The binder covers a strand and neighbouring loops of an Hsp20/alpha crystallin family protein from the unclassified candidate division Zixibacteria. This surface offers backbone hydrogen-bonding groups, hydrophobic side chains and an arginine. All structures here are computed, and the effect of each swap is inferred from modelling rather than measured.

Target: MNMKDKKRRNQMYLEFYSQVYAPPVEIEESKNGYRISMELPGSLRDDIKVWAEQGILTITGEKKAPFSDSEEEKGSRLMAERVFGKFSRSFQLPEDADTSRIEANFDNGILTVEIPKSEKAKPKDIRIN

Starting nanobody: QVQLVESGGGLVQAGGSLRLSCAASGRTFSSYTMGWFRQAPGKEREFVAAILGINDTTYYADSVKGRFTISRDNAKNTVYLQMNSLKPEDTAVYYCAATRPGLITLDEPEDYDYWGQGTQVTVSS

Computed backbone of the complex, before any changes:
């Protein structure tokens, strides 16, 4: 590897490492509720927070880089396509969401947030007298 | 037939202020969530601010929090973005957008159904 190739690789590394971390999401609706699924591979459960306030559900956290600052363990990065850093994604909650029964589970690098629909918000048959 | 039309963009010195307007026509948007996005050259369109249709709660990207204020005037079917303490990094085309009621990812452009044509904001150092 000559000097020009090494410099170009370092430029690609810096450019890629500076990318904003925006985890992918999927939203599903069923008769009984909503589900948000977020891909957070390599994240720790304790580094993820989920909360809802004033019609907004927020998923926030940080995916920490595993790089050592120790000179004895410091290596060269030859390829750096993984994205790290703080993330925050916010969702407008529908009017029929029951925010008192929101549940979240983190398993196999996927955060799943279940949002039940409110019983009061479900359609009611109106009797004609 | 639905249109969103932005105005109020221009050239401003760093530290200055601008107020963007988004006039809506073709339908009433009082129950819709309205948002502002921006796109700098060579970058993807990014979320700036939203005001929720359900309760007028506002939400801001971290990069503009404390400097930008979104508001709406339902009588005029118009949404505003007051931009204070402008920085060169705020230079972009600013787009107004609207999305339906429901479970919406606020920072995802694909969740917004209606878009304006954009207005240029340039902040010189």
């Amino acid at each position: 590897m000559n000097m020009k190739d090494k410099k170009r690789r370092n430029q690609m590394y810096l450019e890629f490492y500076s990318q904003v971390y925006a985890p992918p999401v999927e939203i599903e609706e069923s008769k009984n509720g909503y589900r948000i699924s977020m891909e957070l591979p390599g994240s720790l459960r304790d580094d993820i927070k989920v909360w809802a306030e004033q019609g907004i559900l927020t998923i926030t956290g940080e995916k920490k880089a595993p790089f050592s600052d120790s000179e004895e363990e410091k290596g060269s990065r030859l390829m750096a396509e993984r994205v790290f850093g703080k993330f925050s994604r916010s969702f407008q909650l529908p009017e029929d969401a029951d925010t008192s029964r929101i549940e979240a589970n983190f398993d196999n690098g996927i955060l799943t947030v279940e949002i039940p629909k409110s019983e009061k918000a479900k359609p009611k048959d109106i009797r004609i007298n | 037939q639905v249109q969103l039309v932005e105005s109020g963009g221009g050239l401003v010195q760093a530290g200055g202020s601008l107020r963007l307007s988004c006039a809506a026509s073709g339908r009433t948007f009082s129950s819709y969530t309205m948002g502002w996005f921006r796109q700098a050259p060579g970058k993807e369109r990014e979320f700036v601010a939203a005001i929720l249709g359900i309760n007028d709660t506002t939400y801001y990207a971290d990069s503009v929090k404390g400097r930008f204020t979104i508001s709406r005037d339902n009588a005029k079917n118009t949404v505003y973005l007051q931009m204070n303490s402008l920085k060169p990094e705020d230079t972009a085309v600013y787009y107004c957008a609207a999305t339906r009621p429901g479970l919406i990812t606020l920072d995802e452009p694909e969740d917004y159904d209606y878009w304006g044509q954009g207005t240029q904001v340039t902040v010189s150092s």

Numbering is sequential along each chain, with no antibody scheme. The nanobody's CDR3 runs along target R89 to P94 and reaches I27 and Y34. CDR2 covers target Q54 to I56, and T33 in CDR1 hydrogen-bonds to target Q92. Each step is built on and compared with the current lead, initially this design.

## Step 1: T105->V and D111->E

Together, these CDR3 swaps produce tighter predicted binding than the start. Valine keeps threonine's contact with target F91, and replacing a hydroxyl with a methyl may suit that aromatic ring. Position 111 has no consistent target contact either way. Neither swap is tested alone, so neither gets the credit. Both carry forward.

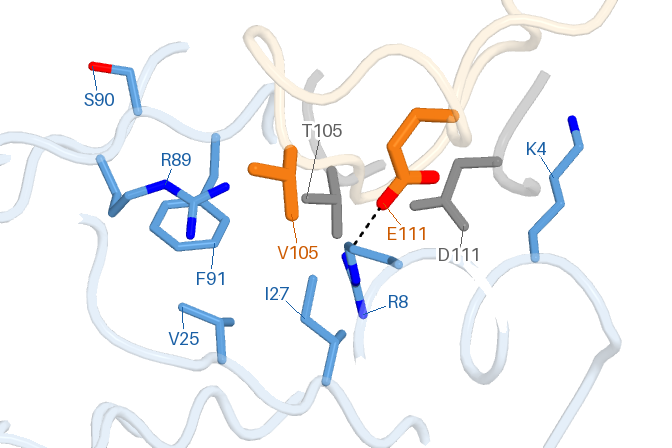
T105->V and D111->E with target residues including R89, S90 and F91, showing old side chains in gray, new ones in orange and the target's residues in blue. The close-ups each come from a single predicted structure, whose polar contacts are dashed; some don't hold up in repeat predictions, and the text doesn't count them.

## Step 2: L103->I

The predicted binding call for L103->I is a loss. This CDR3 leucine nestles against target I27, Y34, I36, L93 and P94. Isoleucine loses P94, and binder Y59 leaves target I56. The two side chains are similarly hydrophobic, so branching nearer the backbone probably fits this patch less well. Leucine stays.

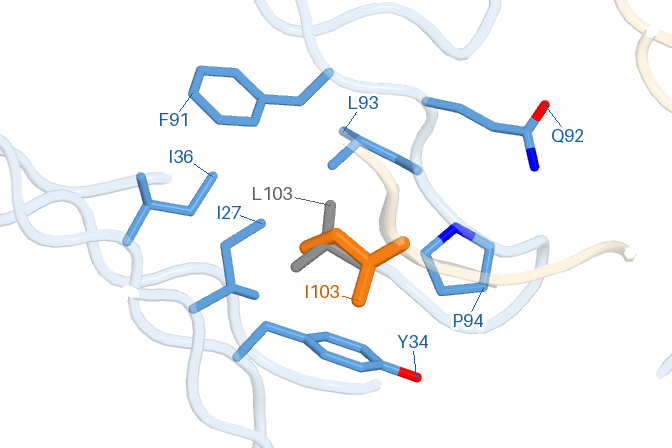
L103->I with target I27, Y34, I36, L93 and P94.

## Step 3: L52->I and L103->I

Following these swaps, the modelled complex is far less stable. In the current lead, CDR2's L52 rests on target G55, I56 and Q92, while L103 occupies its hydrophobic patch. The variant cannot be placed reliably, so its contacts are unknown. The drop exceeds that of L103->I alone, suggesting that L52->I adds a cost. Neither is kept.

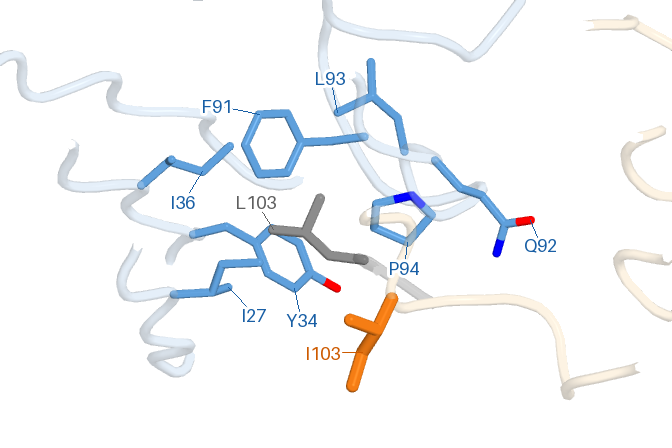
L103->I laid onto the earlier design's pose, with target I27, Y34, L93 and P94.

## Step 4: L52->I and P101->A

This pair reduces predicted affinity for the target. Isoleucine at 52 retains target I56 and Q92 but loses G55. In CDR3, position 101 only grazes target Q92 as either residue, though alanine could make the loop more flexible. This step cannot separate the two effects, and both swaps are dropped.

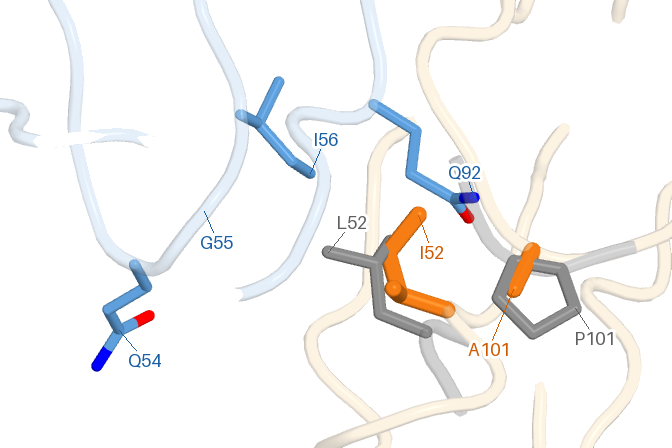
L52->I and P101->A with target Q54, G55, I56 and Q92.

## Step 5: R100->T and L106->N

With both CDR3 swaps in place, the binder is expected to bind much worse. R100 normally makes a backbone hydrogen bond to target Q92. L106 pairs backbone to backbone with target S90 and also contacts I56, F91 and Q92. No dependable binding mode emerges. Polar asparagine may be a poor substitute against those hydrophobic groups, but R100->T could contribute too. The current lead stands.

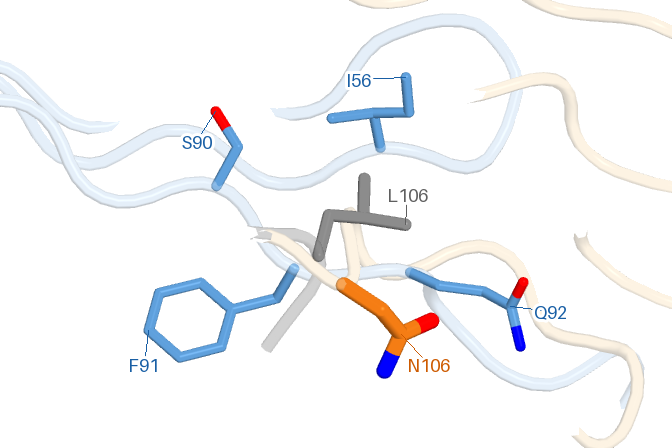
L106->N laid onto the earlier design's pose, with target I56, S90, F91 and Q92.

## Step 6: L52->I

On its own, L52->I produces much looser predicted binding. Target G55 is again lost, the binder shifts, and its Y59 leaves target I56. Leucine's shape probably helps seat CDR2 against the glycine-containing loop. The contacts do not explain why the loss is milder alongside P101->A. Leucine stays.

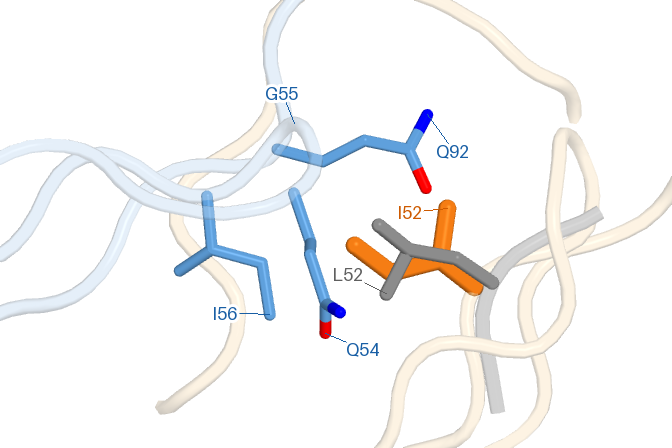
L52->I with target Q54, G55, I56 and Q92.

## Step 7: L103->V

The predicted binding call for L103->V is a large loss. The variant's position on the target is too uncertain to assign contacts. Valine branches early like isoleucine and is shorter, so it probably cannot span the patch from target I27 to P94. The swap is dropped.

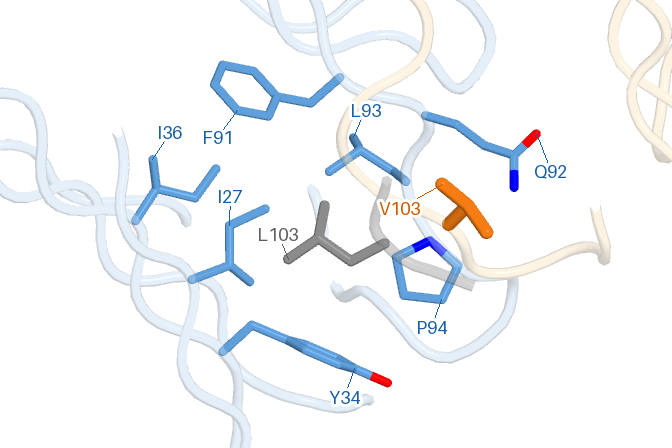
L103->V laid onto the earlier design's pose, with target I27, Y34, L93 and P94.

## Step 8: I104->K

Following I104->K in CDR3, the modelled complex is more stable. Lysine preserves both the backbone pairing and the contact with target Q92, while binder L52 loses touch with that residue. No salt bridge appears, and the contacts do not explain the gain. A long side chain with a polar tip may simply sit better beside glutamine. This becomes the current lead.

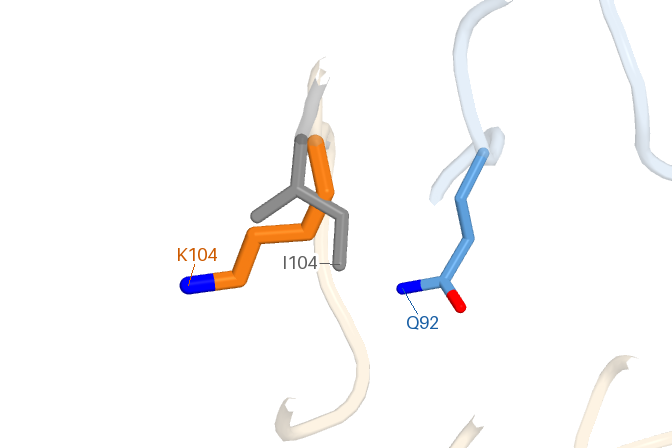
I104->K with target Q92.

## Step 9: T58->S

The T58->S swap is roughly neutral for predicted affinity. This CDR2 threonine only brushes target I56, and serine makes no lasting contact. Binder T57 also loses I56, at no evident cost. The methyl group at 58 seems to matter little, and threonine is retained.

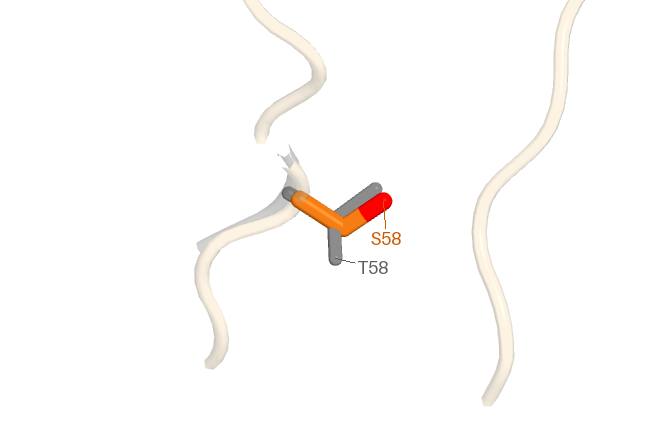
T58->S, with no target residue close enough to be drawn.

## Step 10: L103->F and L106->H

With these swaps in place, the binder is expected to bind much worse. Rings replace the leucines that face target L93 and P94 (position 103) and S90 to Q92 (position 106), and the model finds no convincing arrangement. Either ring may be too bulky, and histidine also adds polarity. Neither carries forward.

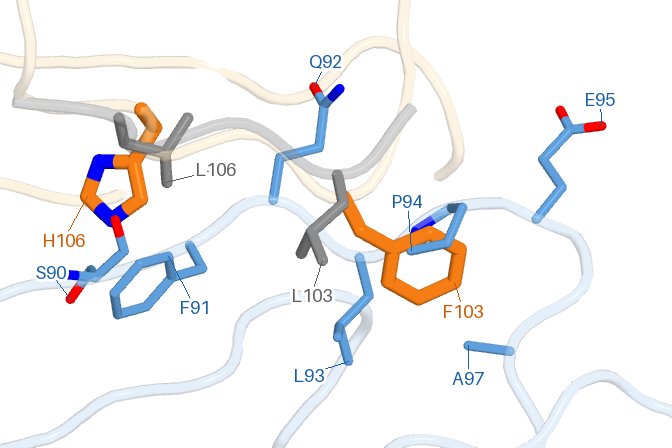
L103->F and L106->H laid onto the earlier design's pose, with target S90 to E95.

## Step 11: T33->Q

T33->Q in CDR1 produces much looser predicted binding. Glutamine keeps the hydrogen bond to target Q92 and also presses against it, and binder L52 regains Q92. However, binder R100 loses its backbone hydrogen bond to Q92, and K104 loses its packing there. The longer side chain probably crowds a spot that CDR3 also uses. Threonine stays.

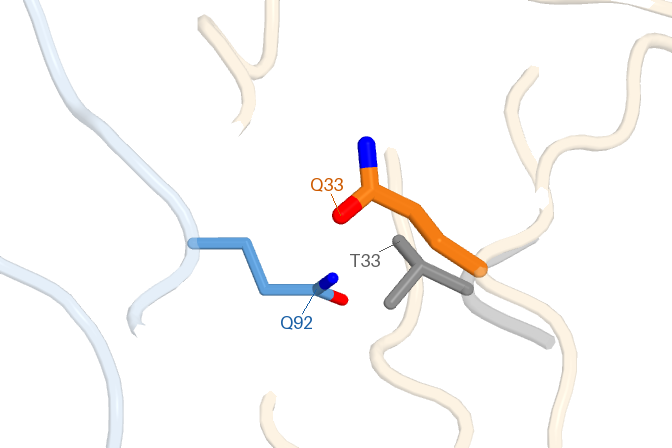
T33->Q with target Q92.

## Step 12: T58->V

The predicted binding call for T58->V is essentially no change. Valine skims target I56 just as threonine does. Together with the serine result, this suggests a peripheral position where neither hydroxyl nor methyl matters much. The current lead is unchanged.

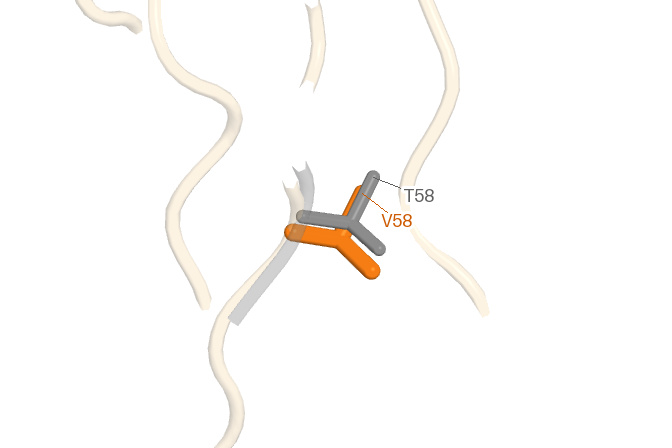
T58->V, with no target residue close enough to be drawn.

## Step 13: K104->R

Following K104->R, the modelled complex is about equally stable. Arginine has the same backbone pairing and contact with target Q92. Both residues are long and positively charged, and the exact end group appears unimportant. Lysine is retained.

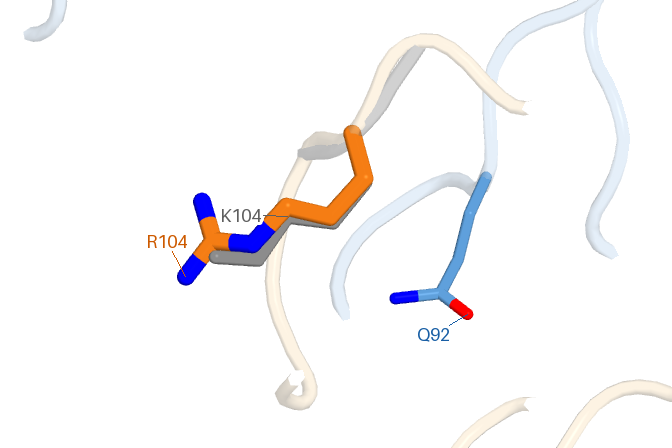
K104->R with target Q92.

## Step 14: T57->Q

The T57->Q swap in CDR2 is about neutral for predicted affinity. Glutamine still lies against target Q54 and I56 but gives up threonine's hydrogen bond to the Q54 backbone. That bond appears dispensable, perhaps because binder N55 also bonds there. Threonine stays.

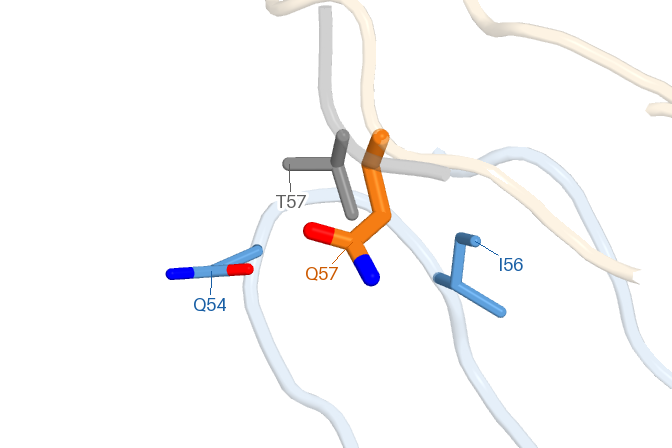
T57->Q with target Q54 and I56.

## Step 15: G102->N and L106->Q

With this CDR3 pair in place, the binder is expected to bind much worse, and no trustworthy pose results. In the current lead, G102 makes a backbone hydrogen bond to target Q92, and L106 covers I56 and S90 to Q92. A side chain at 102 might strain the loop, or a polar 106 might sit poorly against F91. The causes cannot be separated, and both swaps are dropped.

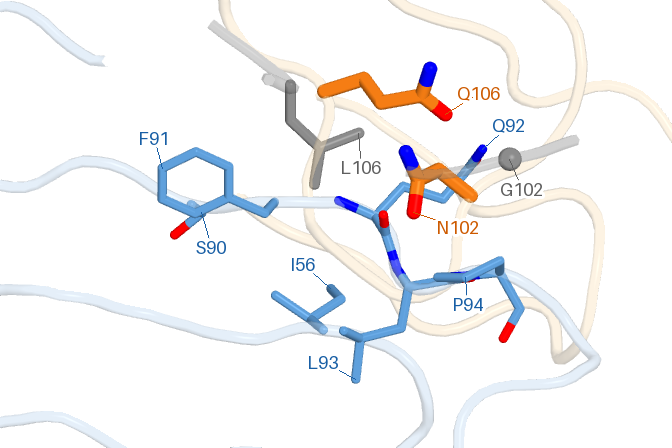
G102->N and L106->Q laid onto the earlier design's pose, with target I56 and S90 to P94.

## Step 16: Y59->V

Y59->V in CDR2 produces tighter predicted binding. Tyrosine touches target I56 and S90 and hydrogen-bonds to the serine. Valine keeps only I56, and binder L106 leaves I56. These losses do not explain the gain, although a compact hydrophobic side chain may let the loops settle more easily. This becomes the current lead.

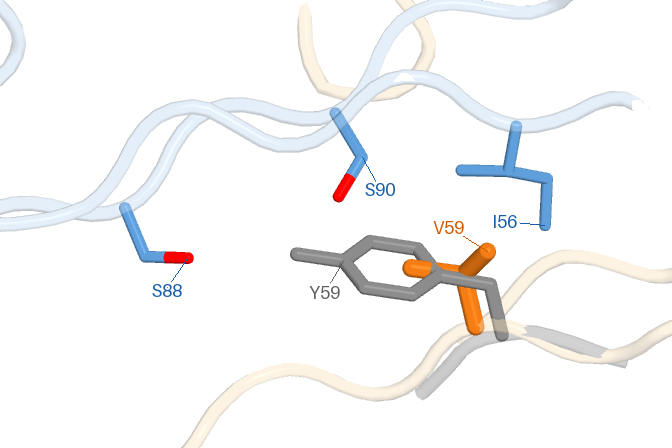
Y59->V with target I56, S88 and S90.

## Step 17: L106->Y

The predicted binding call for L106->Y is a large loss. Tyrosine still contacts target S90 to Q92 and reaches I56, but the backbone pairing with S90 disappears. Binder T57 loses target Q54 and I56, and V59 loses I56, while L103 picks up target I115. The ring probably wedges CDR2 away and disturbs CDR3's alignment. Leucine stays.

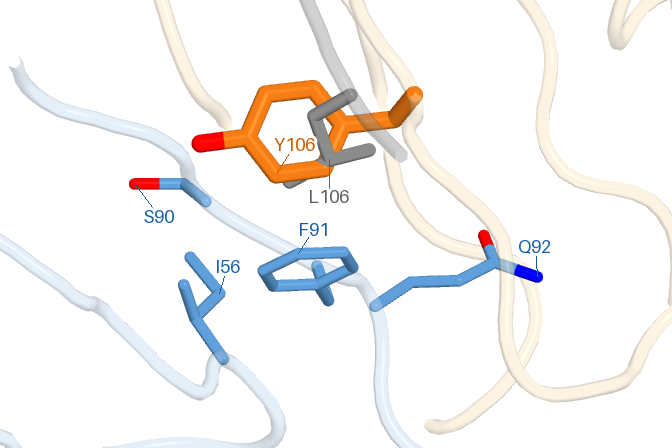
L106->Y with target I56, S90, F91 and Q92.

## The resulting design

The best design carries Y59->V, I104->K, T105->V and D111->E. Its interface is modelled with confidence, and its predicted binding is far better than the start's.

Final nanobody: QVQLVESGGGLVQAGGSLRLSCAASGRTFSSYTMGWFRQAPGKEREFVAAILGINDTTVYADSVKGRFTISRDNAKNTVYLQMNSLKPEDTAVYYCAATRPGLKVLDEPEEYDYWGQGTQVTVSS

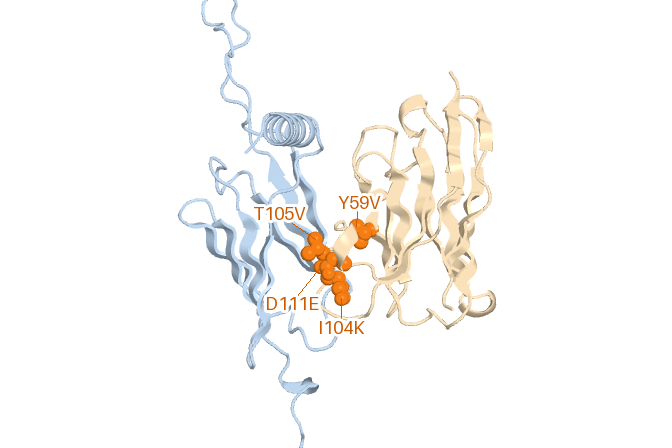
The whole final complex, with the target pale blue, the binder pale orange and side chains that differ from the start as orange spheres.

## What this target wants

The predictions favor a CDR3 that pairs with the target strand, through the backbones of binder 104 with Q92 and 106 with S90. Binder R100, G102 and T33 also hydrogen-bond to Q92. Binder D107 and E108 form salt bridges with target R89, though neither is varied here.

Leucine is the preferred side chain among those tried at binder 52 (against target G55 and I56), 103 (I27, Y34, L93 and P94) and 106 (S90 to Q92). Position 104 favors lysine or arginine, and 59 favors valine over tyrosine beside target I56. Valine at 105 is compatible with target F91, although its benefit is not isolated. Positions 57 and 58 tolerate the swaps tried.

The predictions argue against early-branching side chains at 52 and 103, tyrosine at 106 and glutamine at 33. Polar residues at 106 also look risky, though they appear only in paired swaps. Extra contacts are best avoided when they cost the backbone hydrogen bonds along the strand.